Mutating a minibinder against an Allomuricauda iron chaperone

The target is an iron chaperone from Allomuricauda: MDKKKFKTVDAYFQSVPKHALERMEIIRKTLKEVAPLAEEVISYNMPALRYHGILMYYAAYEKHIGFYAVPSTHKNFSKELSSYKTGKGSVQFPHDQDFPLELIKRMAAFRYQEKLDEVSG

The starting binder is: QSEIEEAYDIIAEEFKEEGKTIKLTKKEVIERLEFYVEIIKQVFENASRKELIEKALERIMEIAAEEGLEFNPKDN

The two are predicted to dock like this:
Amino acid sequence: MDKKKFKTVDAYFQSVPKHALERMEIIRKTLKEVAPLAEEVISYNMPALRYHGILMYYAAYEKHIGFYAVPSTHKNFSKELSSYKTGKGSVQFPHDQDFPLELIKRMAAFRYQEKLDEVSG
Amino acid sequence: QSEIEEAYDIIAEEFKEEGKTIKLTKKEVIERLEFYVEIIKQVFENASRKELIEKALERIMEIAAEEGLEFNPKDN
């Protein structure tokens, strides 16, 4: 109703805080490159990539970027994620720490390959 | 019995009534529920945990229905 609802990822990015924008633009570009067959969608009012179902979500928050690559991915990378605040398929990347783009890229590639394997089997 | 486990029981009963087998363990289904609890909380910040679990249950059944009431072991 009165909550800001985004219909497109481009519209979402217009509302991204200035201090988060550079990292959000980098992650958006990286995820599209990693998962070239995926389409960008809005799901639960945040950017997501979809290829035969949702692959992952990401969002900008005041103090961190939230990355949601689903439980199977996060289990596979649990050791590398051990220093971050995590949930069952989520991780927070604080703005005041180095941005682990290579880790994000590997997680996204893992999730995309997982989906490719599923649809080819 | 916790609210998350009650949600699992509902999912399991729905699969049973449709003659389907859940290909995930109970622990794995609960992990998917908790994942969606967290996602949904980002949109419904004031919702109680019970409300979030109910919405997570609805989402999981929506996904399952799209896939013919199956869970793909590699898909969440």
């Amino acid at each position: 109703m009165d909550k800001k609802k985004f219909k497109t990822v481009d519209a979402y990015f217009q509302s991204v805080p200035k201090h988060a924008l550079e990292r959000m633009e980098i992650i958006r570009k990286t995820l599209k490159e990693v998962a070239p067959l995926a389409e960008e969608v809005i799901s639960y009012n945040m950017p997501a990539l979809r290829y035969h179902g949702i692959l992952m979500y990401y969002a900008a928050y005041e103090k961190h970027i939230g990355f949601y690559a689903v439980p199977s991915t996060h289990k596979n990378f649990s050791k590398e994620l051990s220093s971050y605040k995590t949930g069952k398929g989520s991780v927070q990347f604080p703005h005041d720490q180095d941005f682990p783009l290579e880790l994000i890229k590997r997680m996204a590639a893992f999730r995309y390959q997982e989906k490719l394997d599923e649809v080819s089997g | 019995q916790s609210e998350i486990e009650e949600a699992y029981d509902i999912i399991a009963e729905e699969f049973k009534e449709e003659g389907k087998t859940i290909k995930l363990t109970k622990k794995e289904v609960i992990e998917r529920l908790e994942f969606y609890v967290e996602i949904i909380k980002q949109v419904f910040e004031n919702a109680s945990r019970k409300e979030l679990i109910e919405k997570a249950l609805e989402r999981i059944m929506e996904i399952a229905a799209e896939e013919g009431l199956e869970f793909n072991p590699k898909d969440n």

Every structure and outcome here is a computed prediction, and none has been measured.

Round 1. The binder receives E38L in helix 2 and R59W in helix 3, and predicted binding is much weaker. In the starting design, E38 hydrogen-bonds to target S90 and R59 lies against target Y44. Leucine cannot form that bond and tryptophan may crowd the tyrosine, but the variant has no reliable placement in which to check either idea. The starting design remains the baseline.

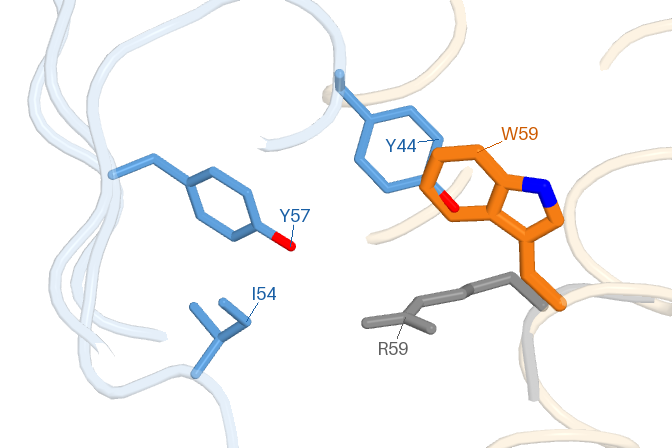
R59W is overlaid on the baseline pose near target Y44, I54 and Y57, with the old side chain gray, the new one orange and target residues blue. Dashes in these pictures mark polar contacts in a single prediction; a bond that most other predictions lack is treated as absent in the text.

Round 2. With I39Y in helix 2 and N76S at the binder's C-terminus, computed binding goes down sharply. I39 nestles among target Y44, M46, Y57 and Y68, whereas N76 has no lasting partner. The new pose is uncertain, but the likelier culprit is tyrosine, which may be too bulky for this hydrophobic patch. Neither mutation is kept.

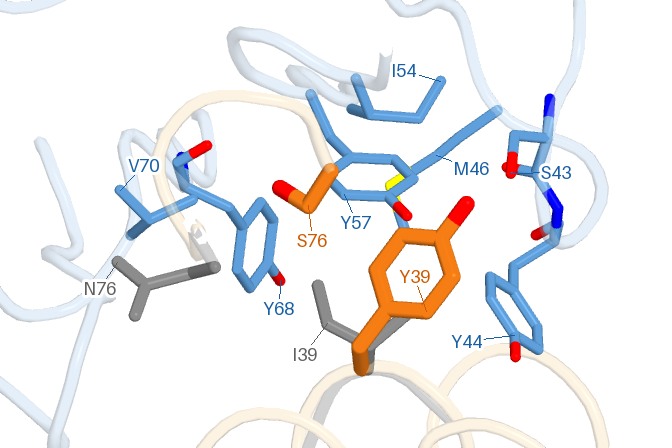
The I39Y, N76S variant is overlaid on the baseline pose, with target Y44, M46, Y57 and Y68.

Round 3. Y36L and E38H, both in helix 2, make the modelled interaction weaker. The baseline's Y36 touches target Y44, and its E38 bonds to target S90. Leucine offers less flat surface and histidine may miss the serine, though no dependable pose shows which matters. The baseline stands.

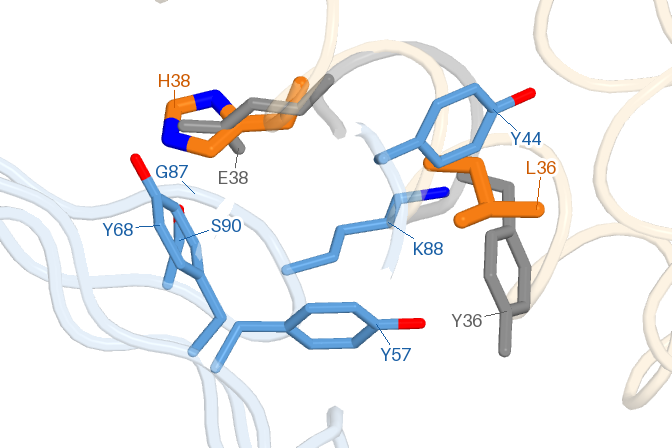
E38H and Y36L are shown with target Y44, Y68, K88 and S90.

Round 4. F35Y in helix 2 comes with E70K in the loop after helix 3, and predicted binding is stronger. The new tyrosine keeps phenylalanine's contacts with target Y68, V70, P71 and G89 but leaves Y57, while binder I39 loses target M46. Neither glutamate nor lysine at binder position 70 steadily touches the target. The contacts therefore do not explain the gain. Both mutations enter the baseline.

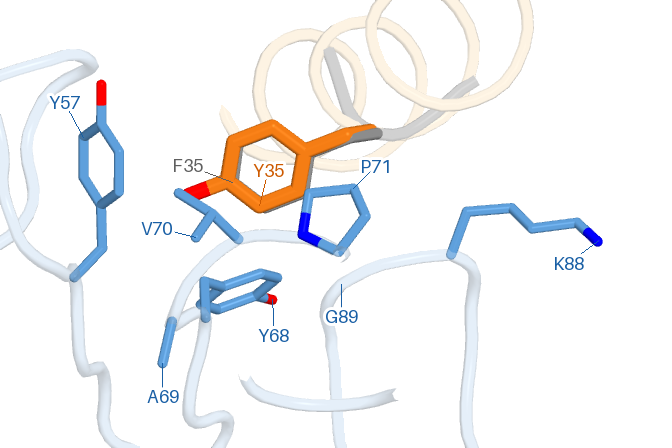
F35Y is shown with target Y57, Y68, V70, P71 and G89.

Round 5. R32Y, alone in helix 2, is predicted to stabilize the complex. Arginine has no consistent partner here, whereas tyrosine rests on target V70 and P71. Aromatic rings often stack well on proline, so covering this nonpolar surface plausibly explains the gain. Elsewhere, binder I39 regains target M46, and binder Q42 gains a backbone hydrogen bond with target K3. The mutation is carried forward.

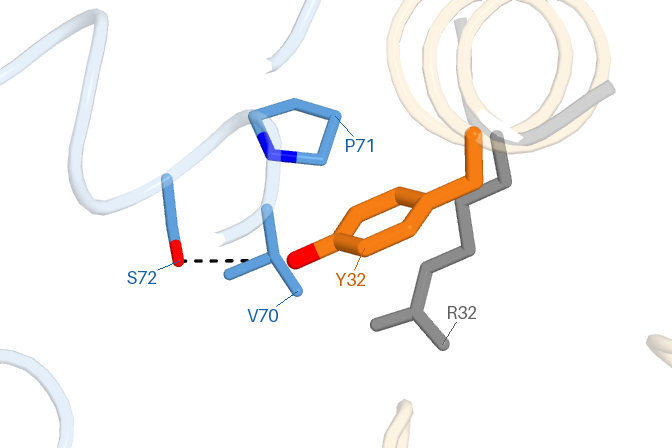
R32Y appears beside target V70, P71 and S72.

Round 6. Helix 2 takes E31D and Y32M, and computed binding goes up. E31 forms a salt bridge with target K75; the shorter aspartate pairs with target K88 instead and still touches P71. Methionine keeps target P71 but gives up V70. The new charge pairing may outweigh both that loss and binder K27's approach to the like-charged K88, although the mutations are not tested separately. Both join the baseline.

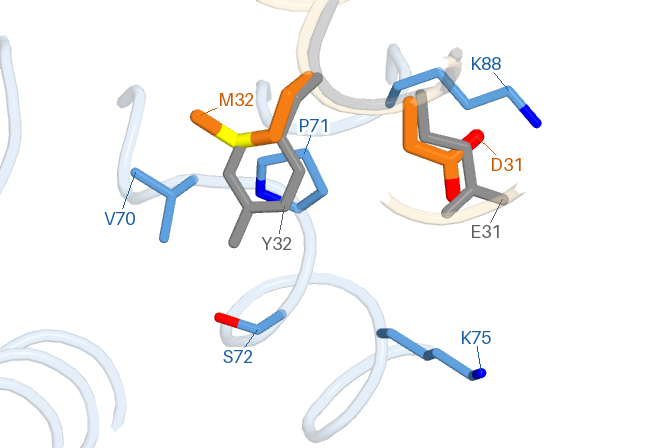
E31D and Y32M are shown with target V70, P71, K75 and K88.

Round 7. I39A is paired with E45Q in the loop after helix 2, and the modelled interaction gets much weaker. Alanine removes most of the side chain that fills the patch around target M46 and Y57, and glutamine removes the charge that pairs with target K3. Either loss could matter, and the model cannot place the variant reliably. Both are dropped.

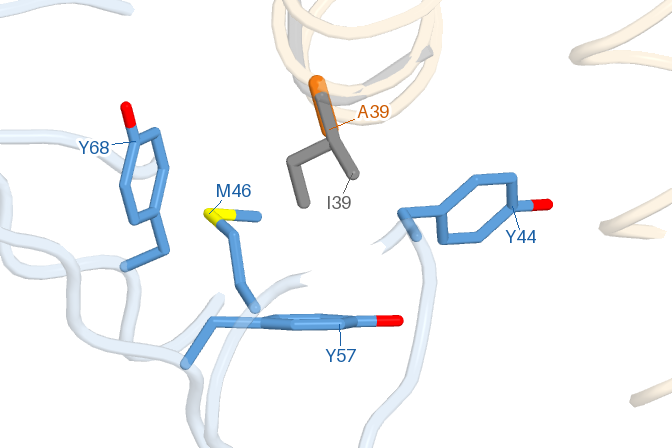
I39A is overlaid on the baseline pose among target Y44, M46, Y57 and Y68.

Round 8. I39Q and R59E are predicted to destabilize the complex severely. Both original residues touch target Y44. Glutamine would bury a polar amide in hydrophobic surroundings, and glutamate suits an aromatic face less well than arginine does. With no trustworthy pose these remain inferences, and the baseline is unchanged.

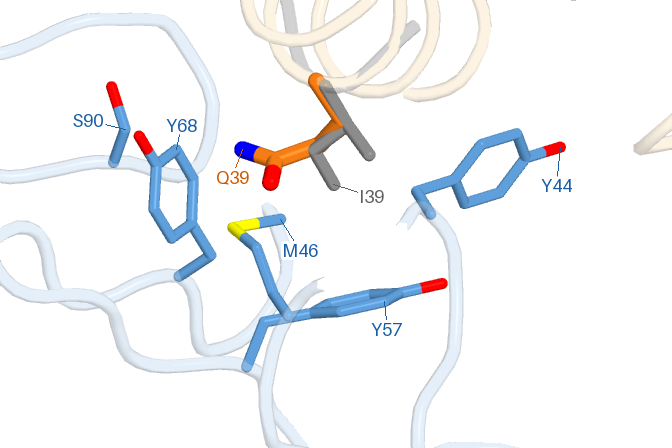
I39Q is overlaid on the baseline pose near target Y44, M46, Y57 and Y68.

Round 9. After I40R in helix 2 and E45H in the following loop, predicted binding is far weaker. I40 leans on target Y44, and E45 forms a salt bridge with target K3. The variant's contacts are unresolved, but it probably loses both compact nonpolar packing and a charge pair. It is set aside.

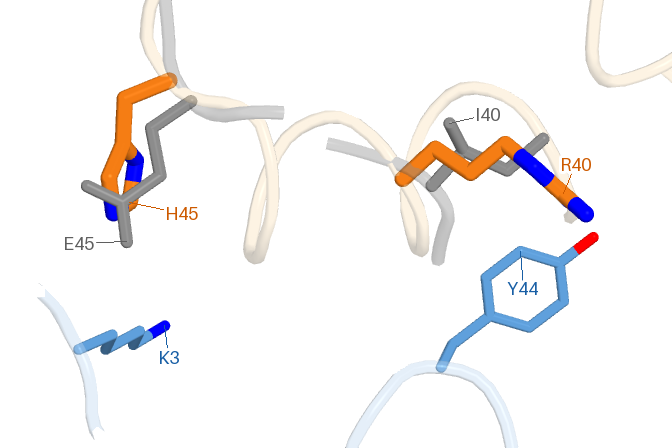
E45H and I40R are overlaid on the baseline pose beside target K3 and Y44.

Round 10. Y35E and I39V, both in helix 2, send computed binding steeply down. In this baseline, Y35 covers target Y68, V70, P71 and G89 and also hydrogen-bonds to the backbone of Y68. Glutamate replaces that ring with a charge, while valine shortens the side chain reaching toward target M46. Both could thin the packing, though the resulting pose is uncertain. Neither is retained.

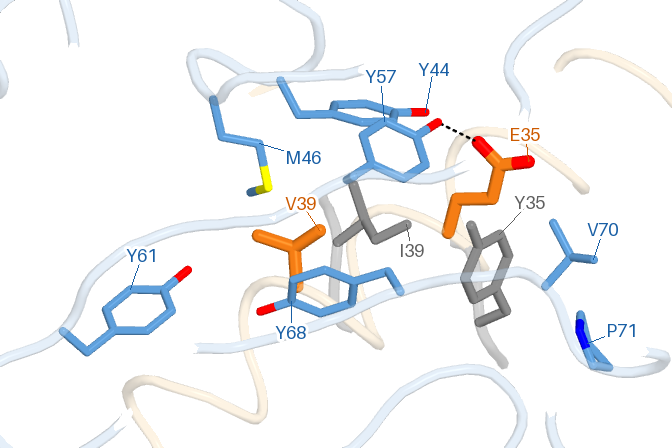
Y35E and I39V are shown with target Y44, M46, Y57, Y68, V70 and P71.

Round 11. D31Y and R59V come with the loop mutations L69Y and K70T, and the modelled interaction gets far weaker. In the baseline, D31 pairs with target K88, R59 touches target Y44, L69 grazes target E118 and V119, and K70 sits near the like-charged target R111. Losing the salt bridge may outweigh any relief from repulsion, but no cause is isolated and the new contacts are unknown. The baseline holds.

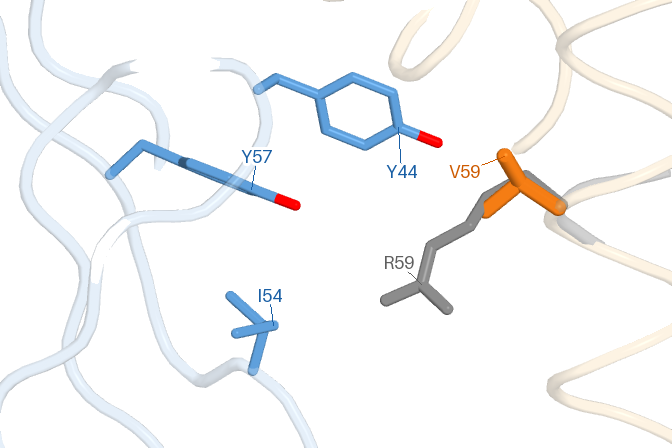
R59V is overlaid on the baseline pose near target Y44, I54 and Y57.

Round 12. With Y35E on its own, predicted binding is much weaker. The model finds no convincing arrangement once the ring against target Y68, V70, P71 and G89 is gone, presumably because a carboxylate is costly to bury there. This mutation is enough to cause a drop like that of round 10, so the effect of I39V remains open. Y35 stays.

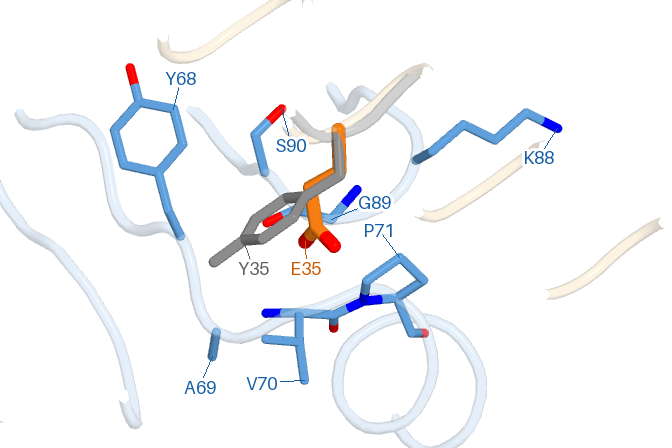
Y35E is overlaid on the baseline pose among target Y68, V70, P71 and G89.

Round 13. Helix 2 receives I40T and Q42A, and computed binding goes down. Threonine only brushes target Y44, where isoleucine sits firmly. Q42 lies against target M46 and Y61 and hydrogen-bonds with Y61 and K3, but alanine hardly reaches them. Binder E38 also loses its packing against target Y68, and binder I39 against target M46. The smaller side chains seem to loosen the surrounding interface, and neither is kept.

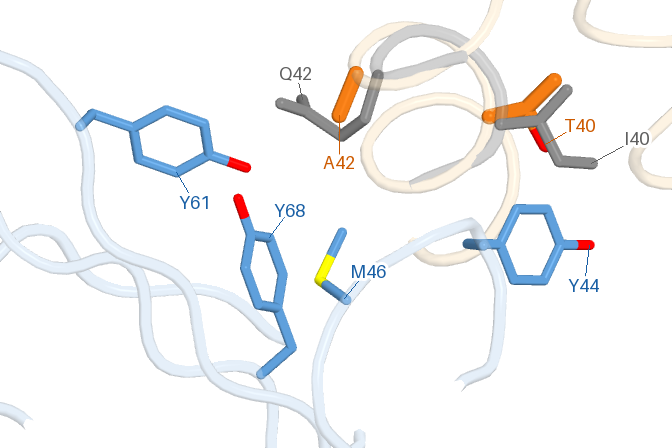
Q42A and I40T are shown with target Y44, M46, Y61 and Y68.

Round 14. V43W in helix 2 and E67Q in the loop after helix 3 are predicted to destabilize the complex greatly. V43 touches target Y44, where tryptophan may not fit. E67 lies against target H52 and G53 and pairs with K115, although it is also near the negative E118. Glutamine would remove attraction and repulsion alike. No reliable pose separates these effects, and the baseline stays.

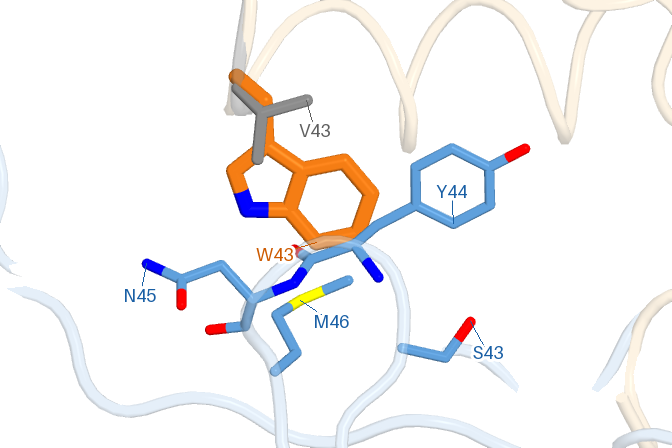
V43W is overlaid on the baseline pose beside target S43, Y44, N45 and M46.

Round 15. With I39M and Q42I, the modelled interaction gets much weaker. Methionine is hydrophobic, but its flexible chain may fit among target Y44, M46, Y57 and Y68 less snugly than branched isoleucine. At position 42, isoleucine cannot supply glutamine's side-chain hydrogen bond to target Y61. The variant's placement is uncertain, and it is not carried forward.

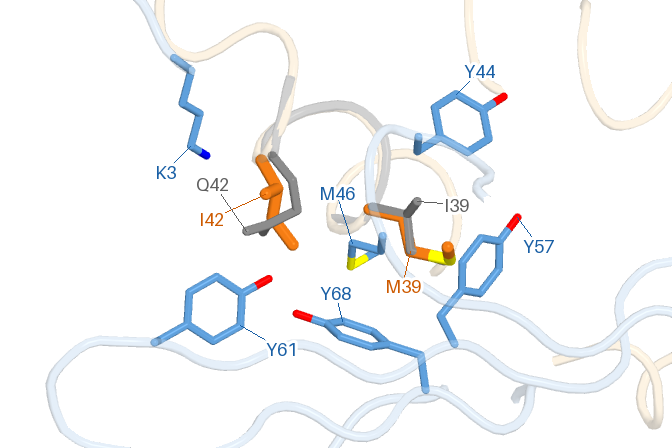
Q42I and I39M are overlaid on the baseline pose near target M46, Y57, Y61 and Y68.

Round 16. Combining Y35E, I40Y, V43Y and E67H makes predicted binding far weaker. Y35E is already damaging alone, so this round says little about the others. The tyrosines may crowd target Y44, and histidine would forfeit the salt bridge to target K115, but there is no dependable structure to inspect. All are discarded.

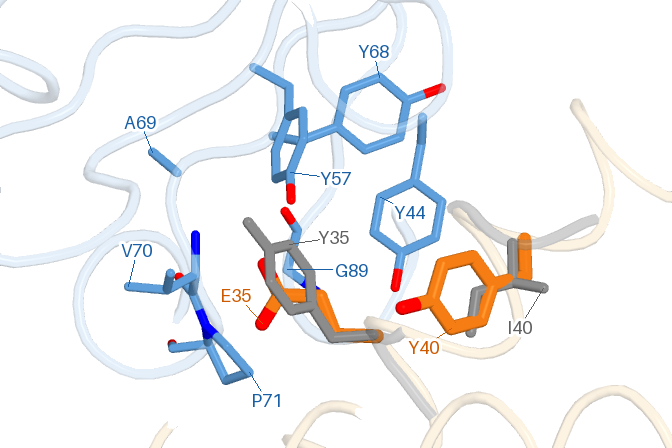
Y35E and I40Y are overlaid on the baseline pose with target Y44, Y68, V70 and P71.

Round 17. I40W in helix 2 accompanies L69Y in the loop, and computed binding goes down a long way. I40 sits against target Y44, while L69 only skims target E118 and V119. That makes an oversized residue at position 40 the more natural suspect, although the pose is too uncertain to confirm it. The baseline is unchanged.

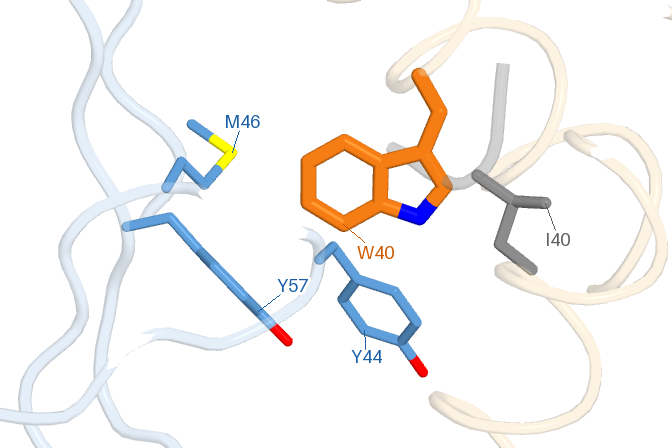
I40W is shown with target Y44, M46 and Y57.

Round 18. M32Y, Y35F and Q42R in helix 2 come with L69N in the loop, and the modelled interaction gets stronger. Y32 keeps target P71 and adds a hydrogen bond to S72. F35 gives up the bond to target Y68's backbone but regains Y57. R42 preserves the packing against target M46 and Y61 and the bond to Y61, and it bonds to the backbone of Y44 in place of the link to K3. N69 only grazes target K115 and E118. Nearby, binder G68 gains a backbone hydrogen bond with target K115, and binder K70 gains a salt bridge with target E114. These additions seem to outweigh the packing lost between binder E38, R59 and E67 and target Y68, Y44 and G53, respectively. No single mutation can be credited, and all are kept.

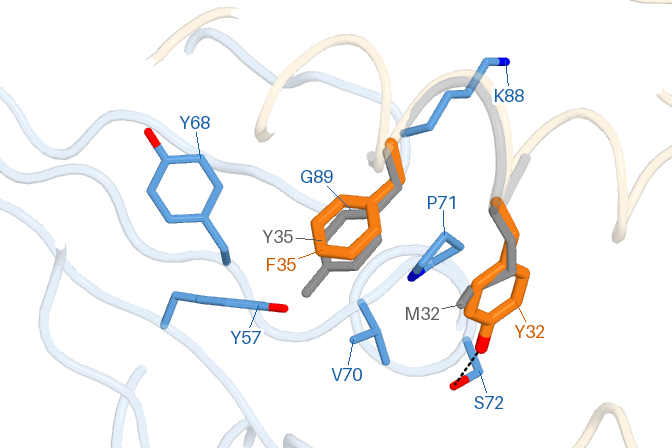
Y35F and M32Y are shown with target Y57, Y68, V70, P71 and S72.

The round 18 variant ranks best overall, with predicted binding far stronger than that of the start. It differs from the start by E31D, R32Y, Q42R, L69N and E70K, and its interface is modelled with confidence.

Its sequence is: QSEIEEAYDIIAEEFKEEGKTIKLTKKEVIDYLEFYVEIIKRVFENASRKELIEKALERIMEIAAEEGNKFNPKDN

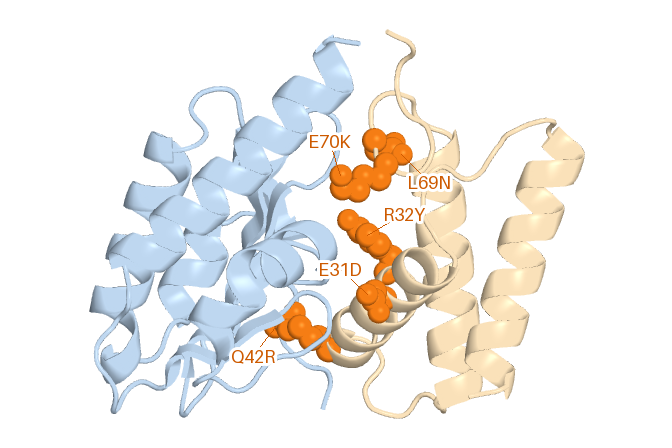
The whole final complex is shown with the target pale blue, the binder pale orange and side chains that differ from the start as orange spheres.

The predictions favor a binder whose helix 2 covers the target's tyrosine-rich surface with closely fitting nonpolar side chains. Position 35 calls for phenylalanine or tyrosine against target Y68, V70 and P71. At position 32, tyrosine or methionine can cover target P71. Isoleucine at 39 fits among target Y44, M46, Y57 and Y68, with binder I40 and V43 also against Y44. Every variant that changes these branched residues fares worse, although each carries other mutations too.

Around this core, the predictions favor polar side chains with a partner in reach: aspartate at 31 for target K88, glutamate at 38 for target S90, arginine or glutamine at 42 for target Y61, and a loop lysine at 70 for target E114 and E118. The clearest thing to avoid is glutamate at 35. With less certainty, the predictions also argue against resizing or adding polarity at 39 and 40, placing a large ring at 43, and removing the negative charge at 45 or 67.